Reshaping a minibinder against a bacterial MaoC-like protein

The binder covers a stretch of beta strands and neighboring loops on a bacterial MaoC-like domain-containing protein. This surface mixes nonpolar side chains with small polar ones, a few charges and backbone groups open to hydrogen bonding.

Target sequence: MMSGLFLEDLYLGQKFTTDPVTISESEIIAFAEKYDPQPFHIDKDSAEKSVYGGLIASGFQTIAIAAGQWLRTGLLKGTSLGGPGMKDISWLAPVRPGDVLNTLVEITDCRVSKSRSDRGIVHFQYTISNKGGVVAIFTTIIMVRKRN

Starting binder, a helical protein of 64 residues: KKFEITEETKEEFLKFVEEKGKKYKKLFKSKESFLYVMLLIFLQNNGYDFGTNKKASEFVKSVE

Backbone model:
């Protein structure tokens, strides 16, 4: 019961939800100071004067939160082999202090690897939303072990 | 507050989808996934809670 899903357990169109996450102002500032130090992510006065009209989270933070919540499900624990990349990243709306983020993860491609018979290639599309709408979407490309 | 599945709440949701959802439709290959995300937004926007993913999935199928 401690191992996650193997390739054989996954299928095209399969969906998963993750637990909601509330993002705080202090988390937004702390992340941005380290990883995305633009004024509208750090300084409330600068953010108020910006086109965003207030502080917003780094787009990288939004992706990291969703990926983290997906991993916390444990559904690929021990069966994910990592992957070569991500694709189709779009930030569609700002994320603000106090937002509650929901994520739907959907399998959009799922196939046996042609070059490595012990694994498959799976595309996981993340759709991240708050009460205002969809804020971001991205896809990870993940190699997943076969059961044998 | 708990979300009740009624003809009225189905109509409210479908109106929300028509008014707010058109711009997101192309992001999804399946109508089910599109409607599920719209439901998550709708519930949060209105302060509703389904309690379970099963009930949410049932609702989406009933309006699909």
């Amino acid at each position: 019961m401690m191992s996650g899903l193997f390739l054989e357990d996954l299928y095209l169109g399969q969906k998963f939800t993750t637990d909601p996450v509330t993002i705080s102002e202090s988390e937004i500032i702390a992340f941005a100071e380290k990883y995305d130090p633009q004024p509208f992510h750090i300084d409330k006065d600068s953010a108020e004067k910006s086109v965003y009209g207030g502080l917003i989270a780094s787009g990288f933070q939004t992706i990291a939160i969703a990926a983290g919540q997906w991993l916390r499900t444990g559904l690929l624990k021990g069966t994910s082999l990592g992957g070569p990349g991500m694709k189709d990243i779009s930030w569609l709306a700002p994320v603000r202090p106090g937002d509650v983020l929901n994520t739907l993860v959907e399998i959009t491609d799922c196939r046996v690897s042609k070059s490595r018979s012990d694994r498959g290639i799976v595309h996981f599309q993340y759709t991240i939303s708050n009460k205002g709408g969809v804020v971001a979407i991205f896809t990870t490309i993940i190699m997943v072990r076969k059961r044998n | 507050k708990k979300f009740e599945i009624t003809e009225e709440t189905k109509e409210e949701f479908l109106k929300f989808v028509e008014e707010k959802g058109k711009k997101y439709k192309k992001l999804f290959k399946s109508k089910e996934s599109f409607l599920y995300v719209m439901l998550l937004i709708f519930l949060q926007n209105n302060g509703y809670d389904f309690g379970t993913n099963k009930k949410a999935s049932e609702f989406v199928k009933s309006v699909e």

All structures and binding effects here are computed, and only experiments could confirm them. Each step mutates the running best, initially the starting binder. Mutated residues always belong to the binder, and the residues they contact belong to the target.

What happens with F28Y and E32Y, where Phe28 rests on target Thr127 and Glu32 forms a salt bridge with Lys15? The pair is predicted to be strongly deleterious. No reliable binding arrangement emerges, so contacts cannot explain the result, though losing the charge pairing may contribute.

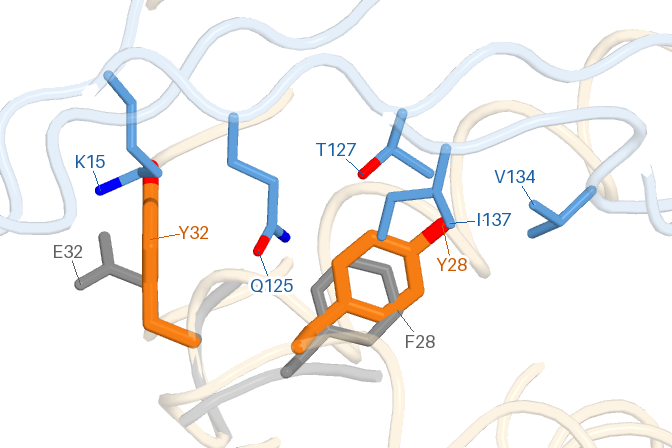
F28Y and E32Y overlaid on the earlier pose near target Lys15 and Thr127, with old side chains gray, new ones orange and target residues blue. In every panel, a dashed line is a polar contact in that particular model; the discussion ignores those that don't recur across predictions.

How do S33T and Q44N fare, given that Ser33 hydrogen-bonds to target Glu106, while Gln44 touches Asn130 and bonds to the backbones of Val100 and Lys131? They are predicted to be beneficial and become part of the running best. Thr33 keeps its bond and now packs against Lys15 and Glu106, while the shorter Asn44 retains the Val100 bond and touches Lys131. Binder Phe28 also reaches Ile137, and binder Leu40 reaches Thr17. Threonine's extra methyl group and a closer overall fit may both help.

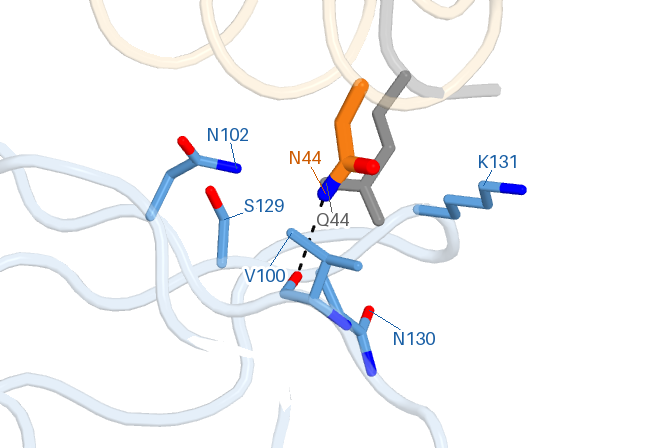
Q44N beside target Val100, Asn130 and Lys131.

What follows from L27Y and N53V, when Leu27 only grazes target Leu92 and Ile137, and Asn53 touches Phe16 and hydrogen-bonds to Thr17? The predicted effect is deleterious. Tyr27 makes fuller contact with both neighbors, but Val53 loses the hydrogen bond, and binder Glu32 loses its salt bridge. These polar losses may outweigh the added packing.

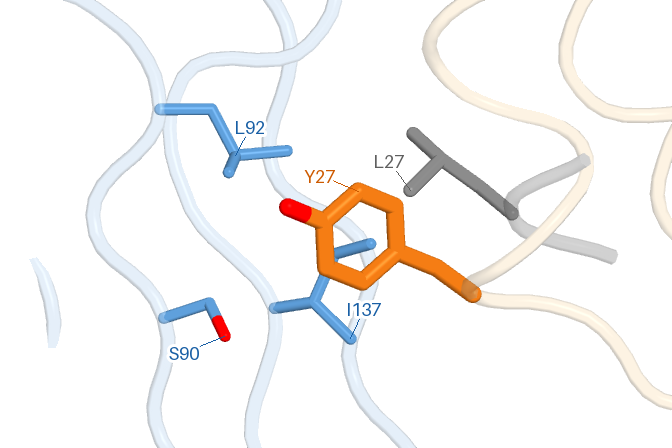
L27Y near target Leu92 and Ile137.

What about Y24P and F28M, where Tyr24 lies against target Gly133 and bonds to the Val134 backbone, and Phe28 touches Thr127 and Ile137? This step is also predicted to be deleterious. Pro24 touches only Val134, Met28 only Ile137, and binder Asn44 loses its contacts. Proline may also disturb the first helix.

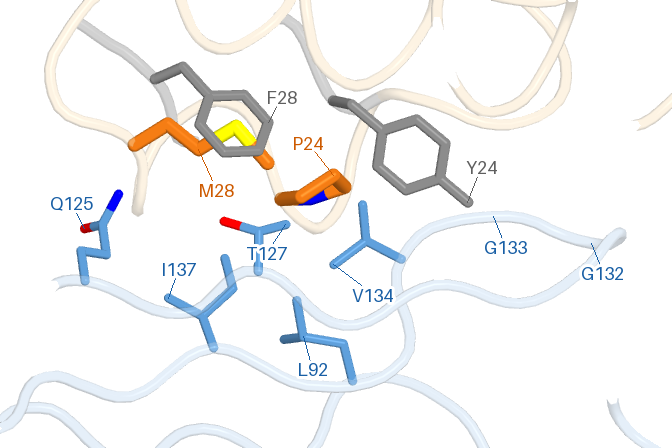
Y24P and F28M with target Thr127, Gly133, Val134 and Ile137.

How does the design respond to Y36T and N45Y, when Tyr36 spans target Lys15, Thr17 and Leu104, and Asn45 bonds to the Lys131 backbone? The combination is predicted to be beneficial and is carried forward. Thr36 touches just Leu104, and Tyr45 trades the hydrogen bond for packing against Lys131. An aromatic ring may suit lysine's long carbon chain, but the contacts alone do not explain the gain.

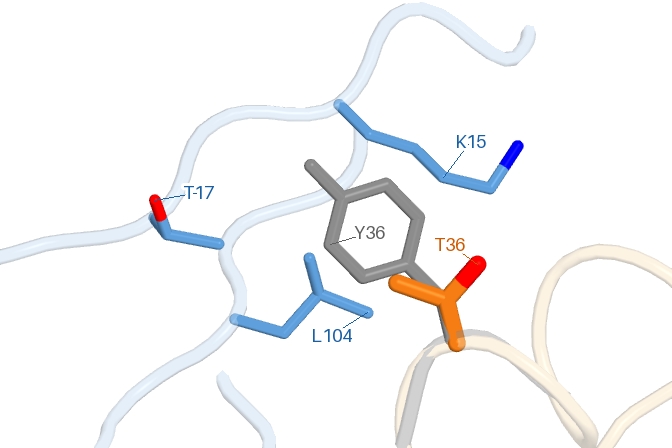
Y36T near target Lys15, Thr17 and Leu104.

What do F28L and L40E do, with Phe28 lying on target Thr127 and Ile137, and Leu40 on Thr17 and Leu104? Their predicted effect is strongly deleterious, and the binder can no longer be placed with confidence. One plausible cost is partly burying a charged glutamate beside nonpolar Leu104.

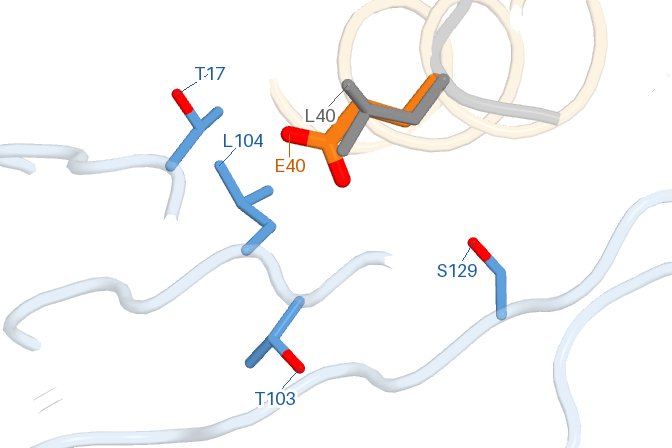
L40E overlaid on the earlier pose near target Thr17 and Leu104.

What comes of Y24Q and Y45N, where Tyr24 contacts target Gly133 and Val134, and Tyr45 leans on Lys131? Together they are predicted to be strongly deleterious. Yet Gln24 preserves tyrosine's contacts, including the backbone bond, and Asn45 bonds to Lys131 again. The cost may lie in lost aromatic surface, or elsewhere, since binder Phe28 leaves Ile137 and binder Leu40 leaves Thr17.

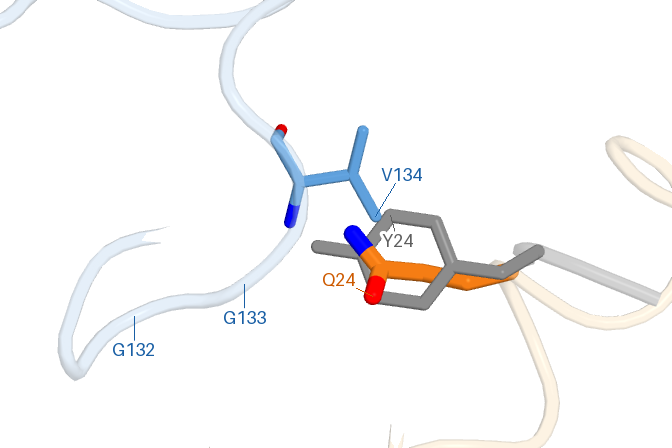
Y24Q beside target Gly133 and Val134.

And E32D with L40F, where Glu32 pairs with target Lys15 and Leu40 covers Thr17 and Leu104? These mutations are predicted to be deleterious. Asp32 keeps the salt bridge without glutamate's packing, Phe40 touches Thr17 and Asn102, and binder Phe28 loses Ile137. A shorter acid and a bulkier ring may seat the second helix less snugly.

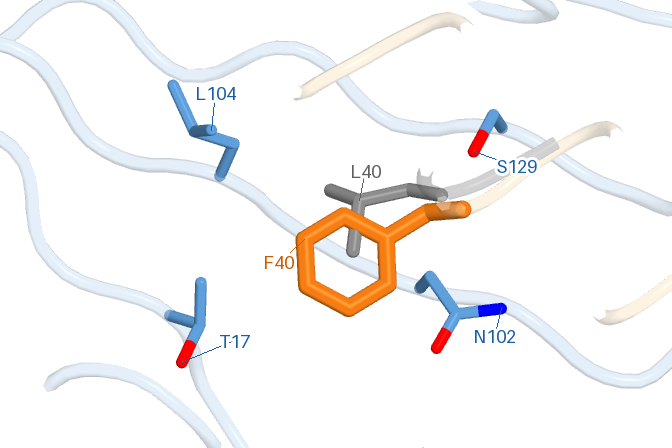
L40F among target Thr17, Asn102 and Leu104.

What is the effect of N44K and Y45R, when both old residues touch target Lys131 and Asn44 also bonds to the Val100 backbone? It is predicted to be strongly deleterious. Both new side chains still touch Lys131, but the backbone bond disappears and the binder shifts, shedding contacts with target Thr17 and Ile137. Repulsion between the added positive charges and Lys131 is a likely cause.

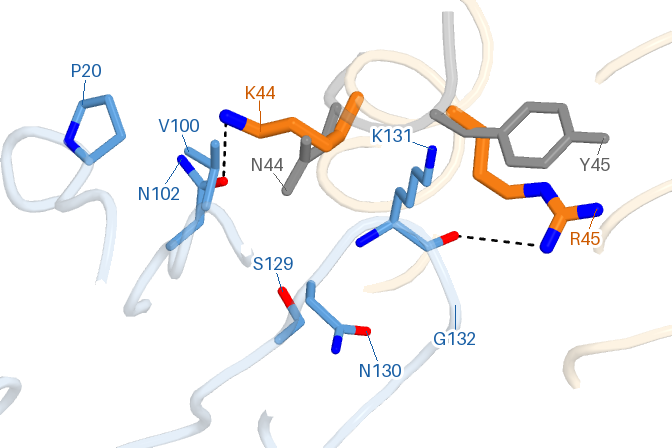
N44K and Y45R near target Val100 and Lys131.

How do F28W and V37L compare with the running best, in which Phe28 and Val37 share target Thr127 and Phe28 also meets Ile137? A strongly deleterious effect is predicted. Trp28 keeps both contacts and adds a hydrogen bond to Gln125, and Leu37 gains Val134, while binder Tyr24 loses Gly133. The contacts offer little explanation, although crowding is possible.

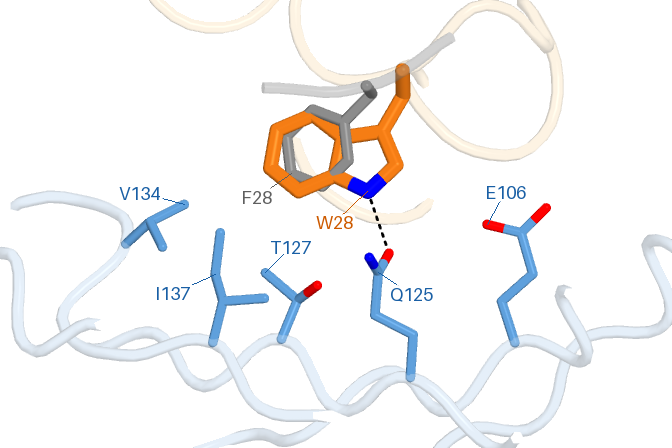
F28W with target Gln125, Thr127 and Ile137.

What happens with A56I and S57Q, at two positions in the third helix that make no consistent contact with the target? The pair is predicted to be beneficial and joins the running best. Ile56 still has no stable partner, but Gln57 hydrogen-bonds to the backbone of target Lys15. Binder Asn53 also bonds to that backbone, and binder Phe50 settles against Pro20 and Asn102. Glutamine's longer reach may anchor this helix, though Ile56 could contribute indirectly.

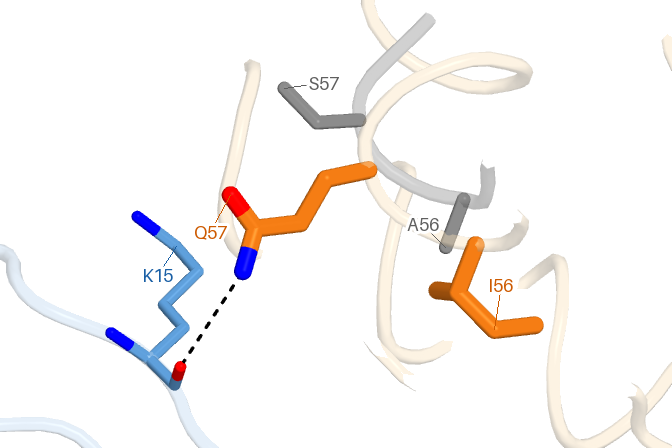
A56I and S57Q with target Lys15.

What about F28D and F50Y, two loop mutations where Phe28 touches target Thr127 and Ile137, and Phe50 covers Pro20, Val100 and Asn102? They are predicted to be strongly deleterious. Asp28 makes no lasting contact, while Tyr50 gains a hydrogen bond to Asn102 but loses Val100. The new bond probably cannot repay the lost nonpolar packing.

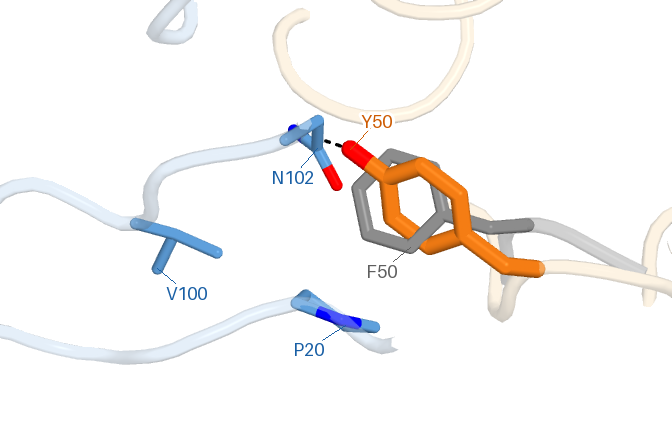
F50Y beside target Pro20, Val100 and Asn102.

How do L27V and N44K fare, with Leu27 against target Ile137 and Asn44 bonded to the Val100 backbone beside Lys131? Again the predicted effect is strongly deleterious. Val27 scarcely reaches Ile137, and Lys44 touches Val100, Asn102 and Lys131 without the hydrogen bond. Binder Tyr45 also loses Lys131. Both steps containing Lys44 suggest a poor fit for it, though neither isolates it.

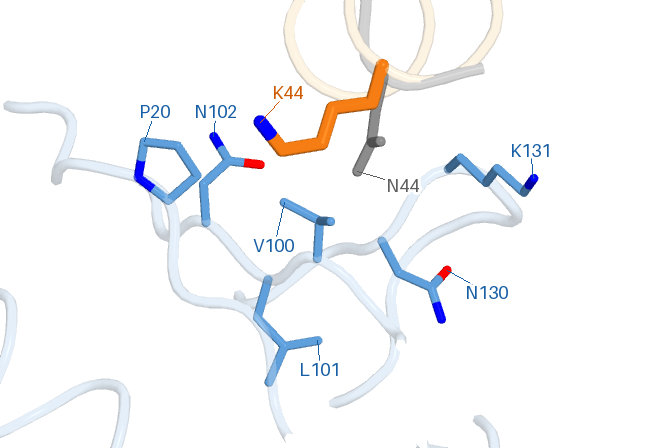
N44K near target Val100, Asn102 and Lys131.

What results from F28I and F50W, replacing the rings that sit on target Thr127 and Ile137 and on Pro20, Val100 and Asn102, respectively? The step is predicted to be deleterious. Ile28 has no dependable contact, and Trp50 misses Val100. Both replacements are hydrophobic, so shape appears to matter too.

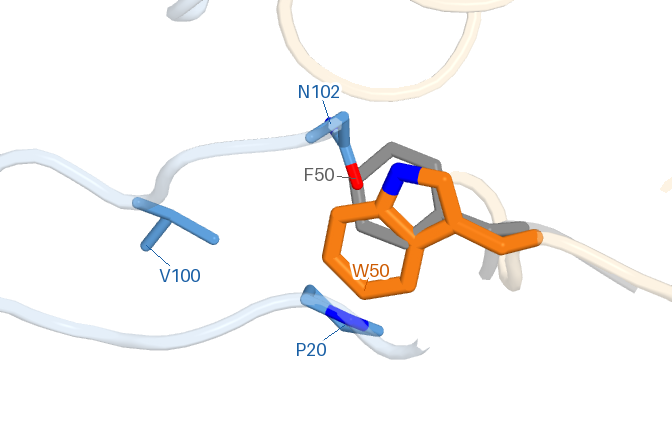
F50W with target Pro20, Val100 and Asn102.

What do L40N and Y45K bring, where Leu40 now lies on target Thr17 and Asn102, and Tyr45 on Lys131? The prediction is a strongly deleterious change. Asn40 retains only Asn102, Lys45 hardly meets Lys131, and binder Asn53 and Gln57 lose their bonds to the Lys15 backbone. Reduced nonpolar contact and repulsion between the lysines could both contribute.

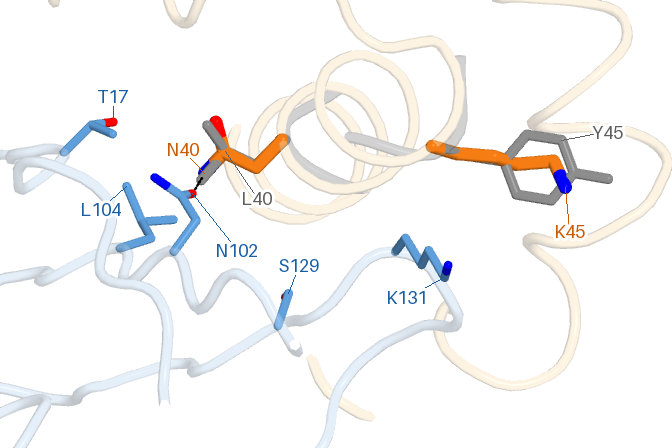
L40N and Y45K near target Thr17, Asn102 and Lys131.

How does the design take V37I and I41P, when Val37 touches target Thr127 and Ile41 rests on Ser129 and Gly133? These are predicted to be strongly deleterious, leaving no trustworthy model of the complex. Proline lacks the backbone hydrogen used in helical bonding, so it may distort the second helix, which supplies much of the interface.

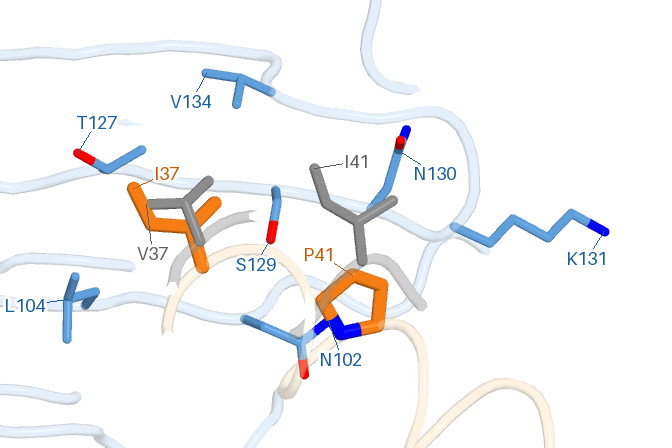
V37I and I41P overlaid on the earlier pose near target Thr127 and Ser129.

The best design overall carries S33T, Y36T, Q44N, N45Y, A56I and S57Q, which together are predicted to be strongly beneficial relative to the start. Its interface is modelled with confidence.

Final sequence: KKFEITEETKEEFLKFVEEKGKKYKKLFKSKETFLTVMLLIFLNYNGYDFGTNKKIQEFVKSVE

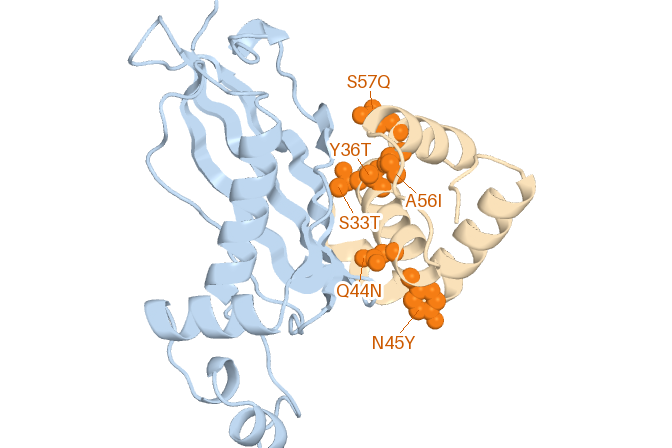
The final complex, with the target pale blue, the binder pale orange and side chains that differ from the start as orange spheres.

Because mutations came in pairs, preferences at single positions remain inferences. The predictions favor an intact second helix in the binder, with Glu32 pairing with target Lys15, compact threonines at 33 and 36 meeting Glu106 and Leu104, and aliphatic side chains at 37, 40 and 41 lying across the strands. Around it they favor Leu27, phenylalanines at 28 and 50 against target Ile137 and Pro20, and tyrosines at 24 and 45 against Val134 and Lys131. Binder Tyr24, Asn44, Asn53 and Gln57 supply hydrogen bonds to the target's backbone. The predictions disfavor replacing Phe28, putting positive charges at 44 or 45, placing polar or bulkier residues at 40, and introducing proline into the contacting helices.